Reading an antibody interface with flagellar protein FliT

The target is the flagellar protein FliT from Laribacter hongkongensis. Its site is largely helical, offering alanines, leucines and aromatic side chains alongside several acidic residues and a short loop.

Target sequence: MAMSEPVHELHSVLRQLEAWLNSSGEDVSQLEAALTRYSEQAALLADLLEQDSVPADQLSGLAELHQRVFALMQSRHADLAHQLSSERQVTRIQRAYGG

Starting antibody Fv: VH: QVQLVESGAEVKKPGSSVKVSCKASGGTLNKYAASWVRQAPGQGPEWMGGIIPLLRREKYAPKFQGRVTITADDFAGTVYMELSSLRSEDTAMYYCAKSSTMKINSPMDVWGKGTTVTVSS VL: QSVLTQPPSVSAAPGQKVTISCSGSSSNIGVGYVSWYQQLPGTAPKLLIYDNNKRPSGIPDRFSGSKSGTSATLGITGLQTGDEADYYCGTSDRSGTRQWVFGGGTKLTVL

Backbone model:
């Protein structure tokens, strides 16, 4: 198998987040669903890493994509506060991924 | 190559909490696991816990479970350690360190210079 | 007390060889990989050896490591006065919740 399923899913979620951030980003439910799916797949990957079941070379591409997406999120911080329907959602994003 | 710098030294009273930050430069920590290690004067290093920032996965040494919280800010490449209910025995040098992989219990190849936390009345 | 046992001190003259032992158990050294750290006075620990016997870039080959059963050994040849430091072994321990453990340390004196 070329890539572990959680690695593949995390790439997919991060590309979904990237697309959302590059658009108007008005659908908060889509953002929230993507973050939930990220959390679920991240937990699965962490368990596989504990078992030494993931080749290290599968992770560098994921880390690079993650860095790019969260840099994009950082640059949109003020806009995200206005686009989200509640202070709770902005605070959750800030706690999970920082400023 | 990634370099690590802890926040400045702290003097705290017993019963309080301390939060130390560890900032990465020359890269980020999202490819690695990071650990917090302390060293009391005249003693060996003591692993407190670690985190995989990309995955938000934390592990804590049983000795510190319930008093330590390790978190990460993915955007800034910063890892934090908060130790609560401080007592004089917590006086030590606190180091952050990274592994070369995303495995928490693995060798620590880059260390910060450390920061002192002093707990006194 | 420390899960990994090291002699408290060792000494030797410049140019000589010294070994530093690290004794553990089947739940740590027996199933895990050993790393070694050098701590010069007033500095942070520095990785010398990882995965039992591998050297990071920049570590001279007069530093070596080995593992047999539940014990590990750091070897240092051609001793220099700049090698005077504390040395720690480290590994993953699996006897309960997985954690990283260090040895109590060995002070190397170069006479």

H: and L: mark the binder's heavy and light chains, each numbered sequentially, and residues without a prefix are the target's. All structures and binding outcomes here are computed, not measured. Each step edits the incumbent, the best design so far, and is compared with it.

Is H:leucine 54 to asparagine, with H:arginine 57 to glutamate, likely to hurt the interaction? Result: yes, badly, and no reliable pose is predicted. In CDR-H2, H:Leu54 lies against Leu62 and His66, while H:Arg57 forms a salt bridge with Asp47. The edits probably cost nonpolar packing and put like charges together.

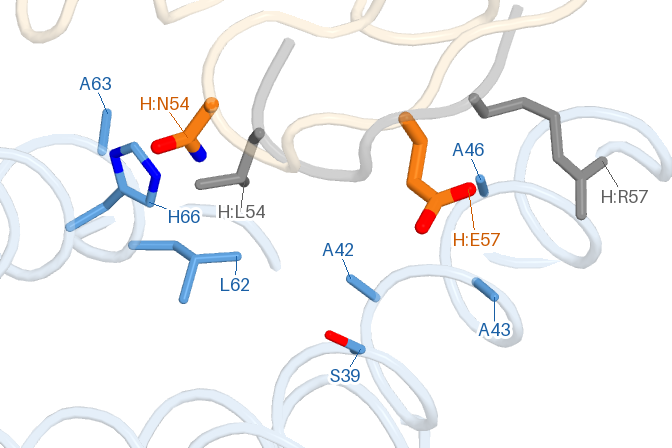
H:Leu54 to Asn and H:Arg57 to Glu near Ala46, Leu62 and His66, with old side chains gray, new ones orange and target residues blue. Throughout, dashed lines are the polar contacts of just the one model drawn; the discussion ignores those that don't recur across predictions.

Will H:asparagine 30 to tyrosine, H:leucine 55 to lysine and L:arginine 98 to histidine let the binder engage more strongly? Result: no, far less strongly in the prediction, with no dependable pose. H:Leu55 in CDR-H2 covers Ala42, Leu45 and Ala46, an unpromising patch for a charge. Hydrogen bonds from H:Asn30 in CDR-H1 to Ala63 and His66, and from L:Arg98 in CDR-L3 to the Glu50 backbone, are also at stake.

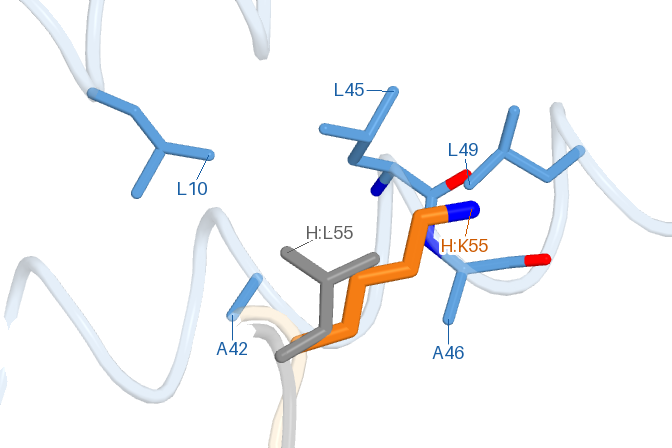
H:Leu55 to Lys, overlaid on the earlier pose, near Ala42, Leu45 and Ala46.

Does H:asparagine 30 to threonine, with H:leucine 55 to isoleucine, gain or lose affinity? Result: it loses much predicted affinity, and its placement is uncertain. Isoleucine is still nonpolar but branches nearer the backbone, so shape may matter against Leu45. Alternatively, threonine may miss asparagine's hydrogen bonds.

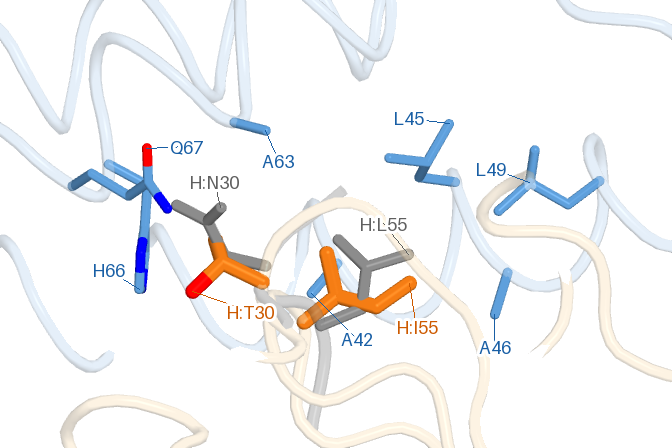
H:Leu55 to Ile and H:Asn30 to Thr near Leu45, Ala63 and His66.

Would you keep H:isoleucine 52 to leucine with H:leucine 55 to glutamate? Result: drop it; predicted binding suffers greatly, with no settled pose. H:Ile52 in CDR-H2 only grazes Leu49, so the likelier problem is a carboxylate on the nonpolar patch beneath H:Leu55.

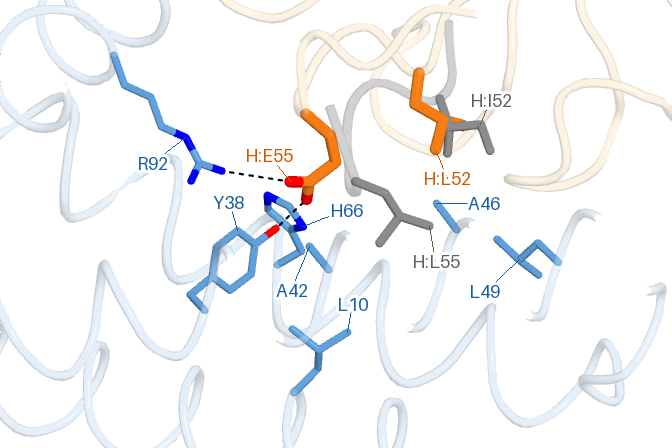
H:Leu55 to Glu and H:Ile52 to Leu near Ala42, Ala46 and Leu49.

Are H:lysine 31 to arginine, H:leucine 54 to phenylalanine and H:leucine 55 to asparagine likely to do harm? Result: yes, the predicted harm is large and the pose unresolved. H:Lys31 in CDR-H1 rests on Ala63, and arginine preserves its charge. Trading the neighbouring leucines for a rigid ring and a polar amide seems more disruptive.

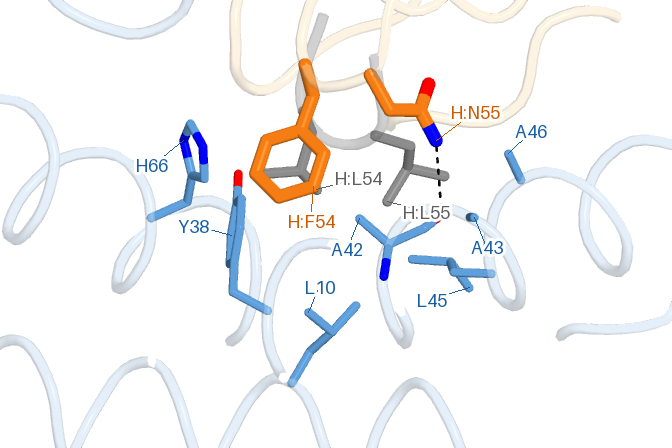
H:Leu54 to Phe and H:Leu55 to Asn near Tyr38, Leu45 and His66.

Will H:leucine 54 to threonine, H:leucine 55 to tyrosine and L:arginine 98 to tyrosine strengthen engagement? Result: no, it is predicted to be much weaker, without a trustworthy pose. Threonine may fall short of Leu62, while the tyrosines may crowd the Leu45 patch and forfeit the bond to Glu50.

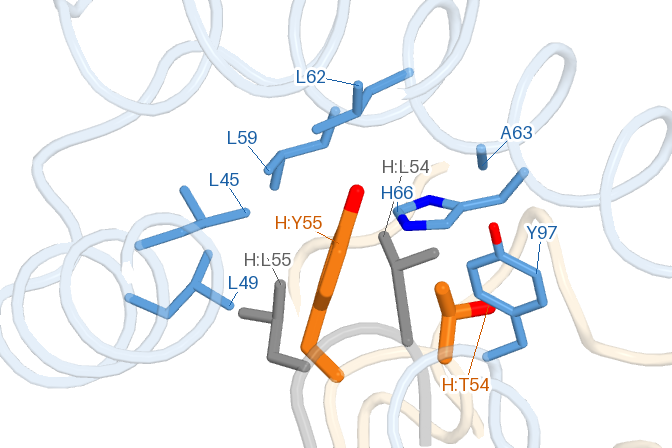
H:Leu55 to Tyr and H:Leu54 to Thr near Leu45, Leu62 and His66.

Does H:lysine 103 to tyrosine, with L:serine 92 to tyrosine, gain or lose affinity? Result: it gains predicted affinity and becomes the incumbent. In CDR-H3, H:Tyr103 gives up lysine's salt bridge with Asp52 to lie against Leu49, Asp52, Val54 and Leu59 and hydrogen-bond to the Val54 backbone. A ring with a polar tip plausibly suits these leucines beside a loop. L:Tyr92 in CDR-L3 brushes Glu50, where serine had no stable contact, and may contribute too.

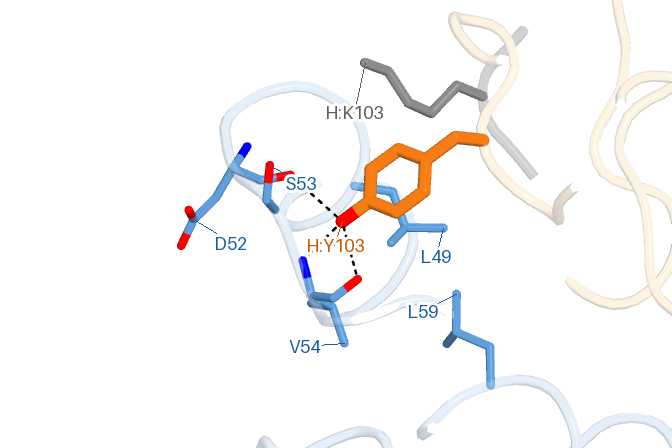
H:Lys103 to Tyr near Leu49, Asp52, Val54 and Leu59.

Would you keep H:arginine 57 to glycine, H:lysine 59 to serine and L:arginine 98 to phenylalanine? Result: drop them; predicted binding falls sharply and no clear pose emerges. H:Arg57 pairs with Asp47, H:Lys59 in CDR-H2 pairs with Glu50, and L:Arg98 skims Glu50. Stripping their positive charges probably leaves this acidic stretch without partners.

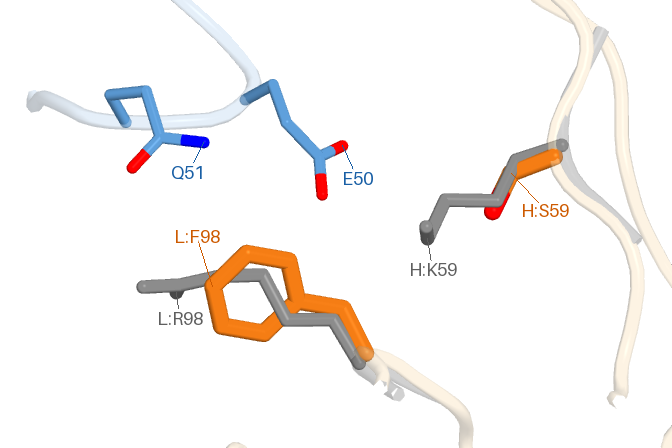
L:Arg98 to Phe and H:Lys59 to Ser, overlaid on the earlier pose, near Glu50 and Gln51.

Are H:arginine 56 to tyrosine, H:arginine 57 to isoleucine and H:lysine 59 to asparagine likely to hurt? Result: yes, severely in the model, which cannot place the binder reliably. Neither isoleucine nor asparagine can sustain the salt bridges to Asp47 and Glu50. H:Arg56, also in CDR-H2, puts its hydrogen bond to the Ala96 backbone at risk.

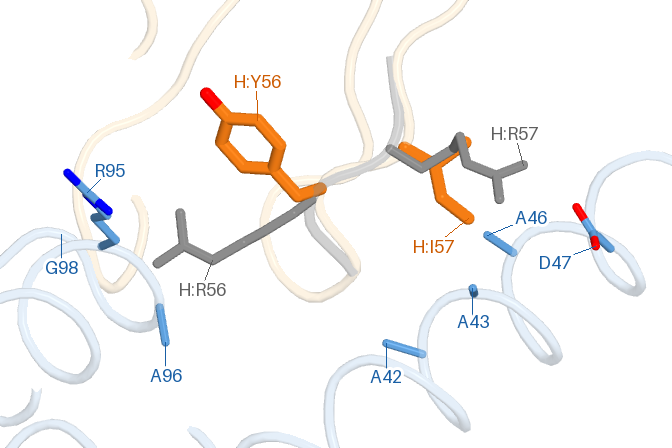
H:Arg57 to Ile and H:Arg56 to Tyr, overlaid on the earlier pose, near Ala46, Asp47 and Ala96.

Will H:leucine 54 to methionine, with H:lysine 59 to tyrosine, let the binder engage more strongly? Result: yes, more strongly by prediction, and both edits enter the incumbent. H:Met54 retains the backbone hydrogen bond to Tyr38 and the packing on Leu62, Ala63 and His66, perhaps because it is nonpolar and flexible. H:Tyr59 replaces the Glu50 salt bridge with a hydrogen bond, and H:Lys31 gains a salt bridge with Glu64. The credit cannot be divided.

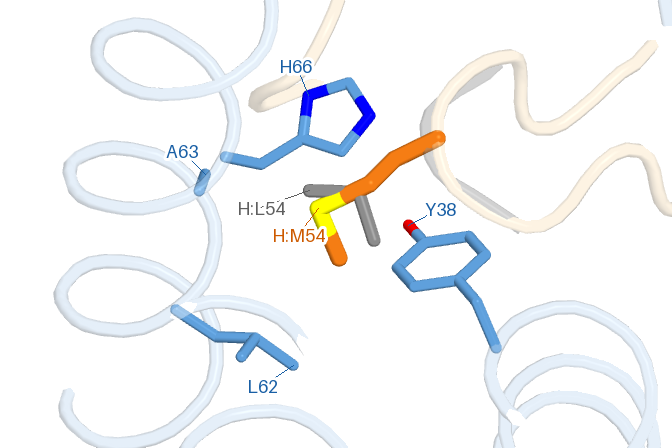
H:Leu54 to Met near Tyr38, Leu62, Ala63 and His66.

Do H:arginine 56 to histidine, H:arginine 57 to tyrosine and H:methionine 102 to tryptophan gain or lose affinity? Result: they lose heavily in predicted affinity, leaving the pose in doubt. H:Arg56 has no lasting contact by now. More plausibly, tyrosine forfeits the charge pairing with Asp47, or tryptophan overfills the space where H:Met102 in CDR-H3 meets Leu49 and Leu59.

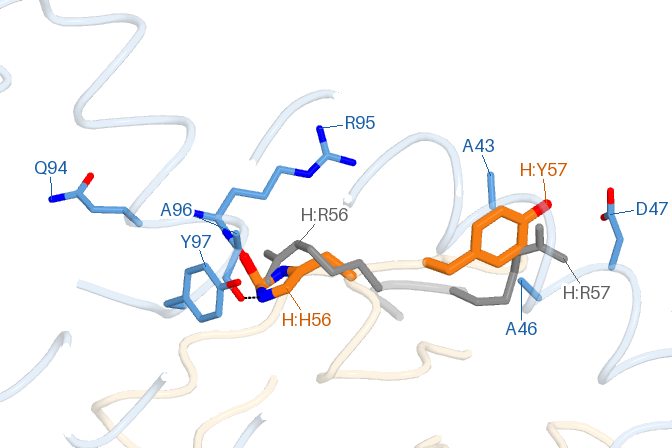
H:Arg57 to Tyr and H:Arg56 to His near Ala43, Asp47 and Ala96.

Would you keep H:methionine 54 to alanine, H:methionine 102 to arginine and L:arginine 98 to histidine? Result: drop them; modelled binding is far worse, with no convincing pose. Alanine probably leaves a gap at Leu62 and His66, arginine brings charge to Leu49 and Leu59, and histidine may not reach the Glu50 backbone.

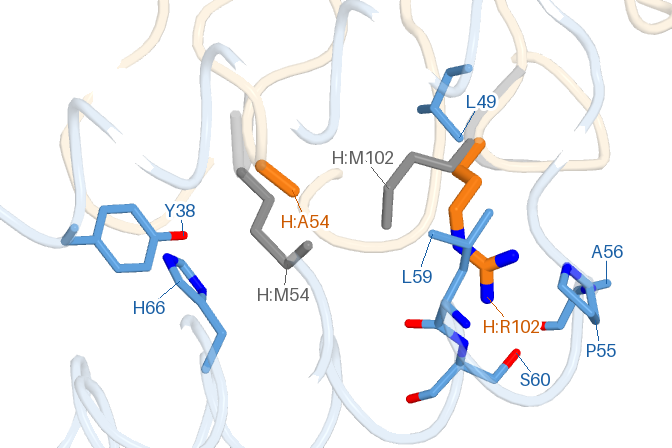
H:Met102 to Arg and H:Met54 to Ala, overlaid on the earlier pose, near Leu49, Leu59 and His66.

Is H:lysine 31 to threonine, with L:threonine 97 to asparagine, likely to hurt? Result: no, the predicted interaction stays about the same, and the incumbent stands. H:Thr31 exchanges the Glu64 salt bridge for packing on His66 and a hydrogen bond to Gln67. H:Asn30 loses its hydrogen bonds, while framework H:Phe75 adds Met73 and His77, so gains and losses may cancel. L:97 in CDR-L3 has no stable contact either way.

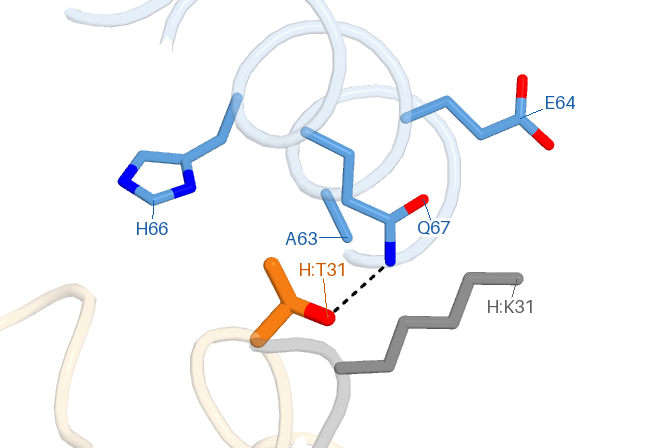
H:Lys31 to Thr near Ala63, Glu64, His66 and Gln67.

Will H:lysine 31 to asparagine, H:leucine 55 to methionine and H:asparagine 105 to serine strengthen engagement? Result: no, predicted engagement is far weaker. H:Asn31 keeps Ala63 but loses Glu64, and H:Met55 keeps Ala42 and Leu45 but loses Ala46. H:105 in CDR-H3 only grazes Asp52 before and after. H:Asn30 also loses its hydrogen bonds and H:Met102 leaves Leu59, suggesting a looser fit despite added contacts from H:Phe75.

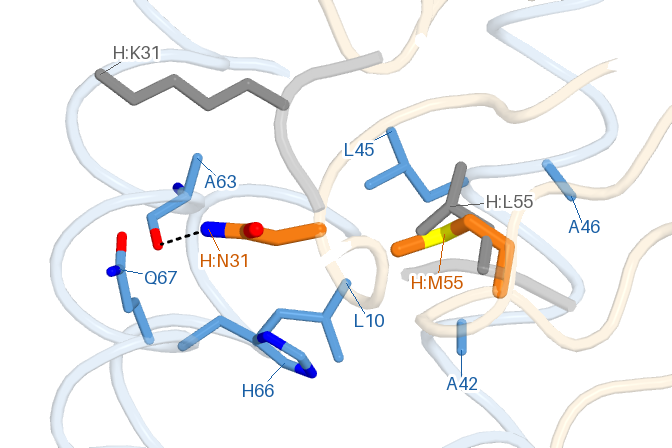
H:Leu55 to Met and H:Lys31 to Asn near Leu45, Ala46 and Ala63.

Does H:isoleucine 52 to methionine, with H:arginine 57 to glutamate, gain or lose affinity? Result: it loses a great deal of predicted affinity, and the binder sits differently. H:Met52 packs more fully against Leu49, but H:Glu57 merely brushes Leu45, abandoning arginine's hold on Ala43, Ala46 and Asp47. Repulsion from Asp47 could explain the shift.

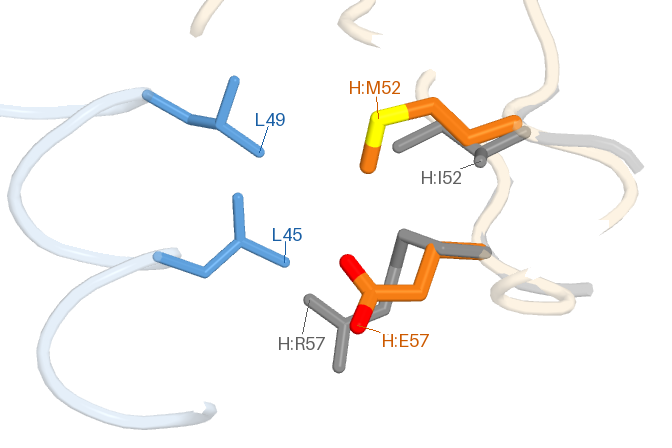
H:Arg57 to Glu and H:Ile52 to Met near Leu45 and Leu49, with the old binder overlaid on the new pose.

Would you keep H:asparagine 30 to histidine, H:methionine 54 to tryptophan and H:arginine 57 to leucine? Result: drop them; predicted binding suffers badly and the pose is unreliable. Tryptophan may be too bulky beside Leu62 and His66, leucine cannot pair with Asp47, and histidine may disturb asparagine's bonds to Ala63 and His66.

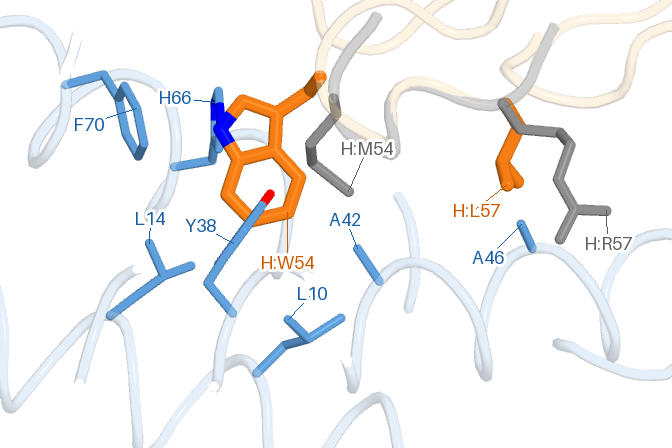
H:Met54 to Trp and H:Arg57 to Leu, overlaid on the earlier pose, near Tyr38, Ala46 and His66.

Are H:lysine 31 to threonine, H:arginine 56 to alanine and H:tyrosine 59 to methionine likely to hurt? Result: no, they are predicted to help, and they join the incumbent. H:Thr31 again trades Glu64 for His66 and Gln67 as H:Asn30 loses its hydrogen bonds. H:Ala56, like the arginine it replaces, has no stable contact. H:Met59 releases Glu50, which now forms a salt bridge with H:Arg57. Since the earlier H:Thr31 variant only broke even, this new pairing may be what helps, though no edit is isolated.

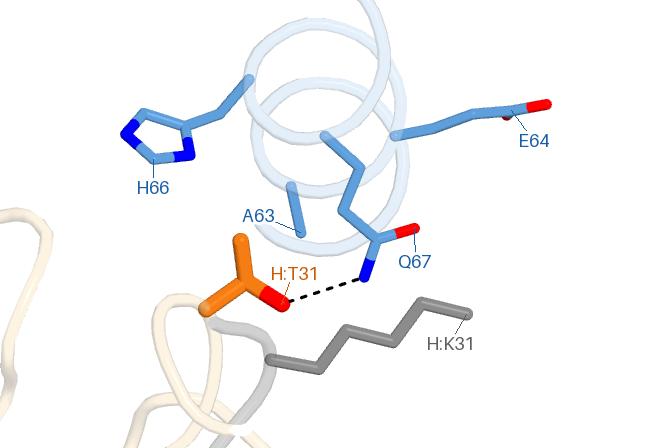
H:Lys31 to Thr near Ala63, Glu64, His66 and Gln67.

Will H:leucine 55 to tryptophan, with H:tyrosine 103 to methionine, let the binder engage more strongly? Result: no, far less strongly by prediction, with no secure pose. Tryptophan probably crowds Ala42, Leu45 and Ala46, while methionine lacks tyrosine's ring for Leu49 and Leu59 and its hydroxyl for hydrogen bonding.

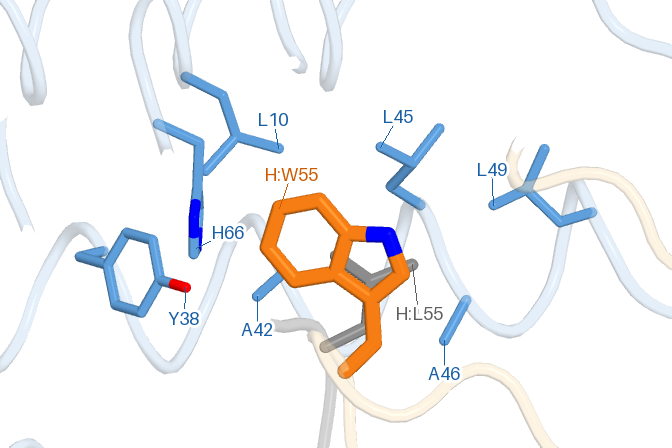
H:Leu55 to Trp near Ala42, Leu45, Ala46 and Leu49.

The best design carries H:Thr31, H:Met54, H:Ala56, H:Met59, H:Tyr103 and L:Tyr92. It is predicted to bind far better than the start, with a confidently modelled interface.

Final design: VH: QVQLVESGAEVKKPGSSVKVSCKASGGTLNTYAASWVRQAPGQGPEWMGGIIPMLAREMYAPKFQGRVTITADDFAGTVYMELSSLRSEDTAMYYCAKSSTMYINSPMDVWGKGTTVTVSS VL: QSVLTQPPSVSAAPGQKVTISCSGSSSNIGVGYVSWYQQLPGTAPKLLIYDNNKRPSGIPDRFSGSKSGTSATLGITGLQTGDEADYYCGTYDRSGTRQWVFGGGTKLTVL

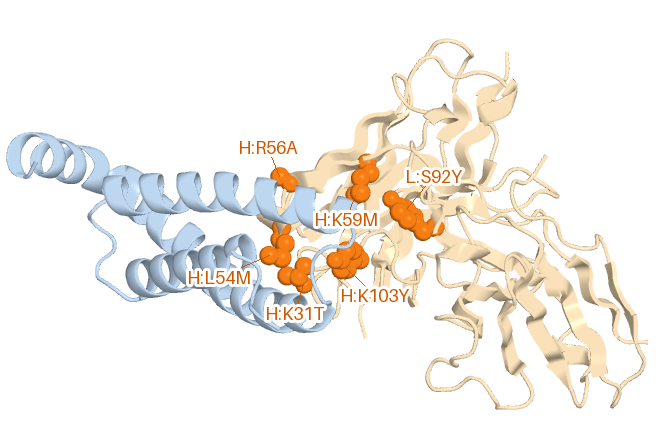
The whole final complex, with the target pale blue, the binder pale orange and side chains that differ from the start as orange spheres.

What does FliT want from a binder? The predictions favor moderately sized nonpolar side chains on its helices: methionine or leucine at H:54 against Leu62 and His66, leucine at H:55 against Ala42, Leu45 and Ala46, and methionine at H:102 against Leu49 and Leu59. They favor arginine at H:57 for Asp47 and Glu50, and tyrosine at H:103 for packing and a hydrogen bond to the Val54 backbone. Around this core, H:Thr31 bonds to Gln67, H:Phe75 covers Phe70, Met73 and Gln74, and H:Asn105 and L:Arg94 meet Asp52. Positive charge appears dispensable at H:31, H:56 and H:59.

The predictions disfavor large rings or small or polar residues at H:54, bulk or charge at H:102, and every replacement tried for H:Leu55 or H:Arg57. Because edits always come in combination, these preferences are inferences from recurring patterns.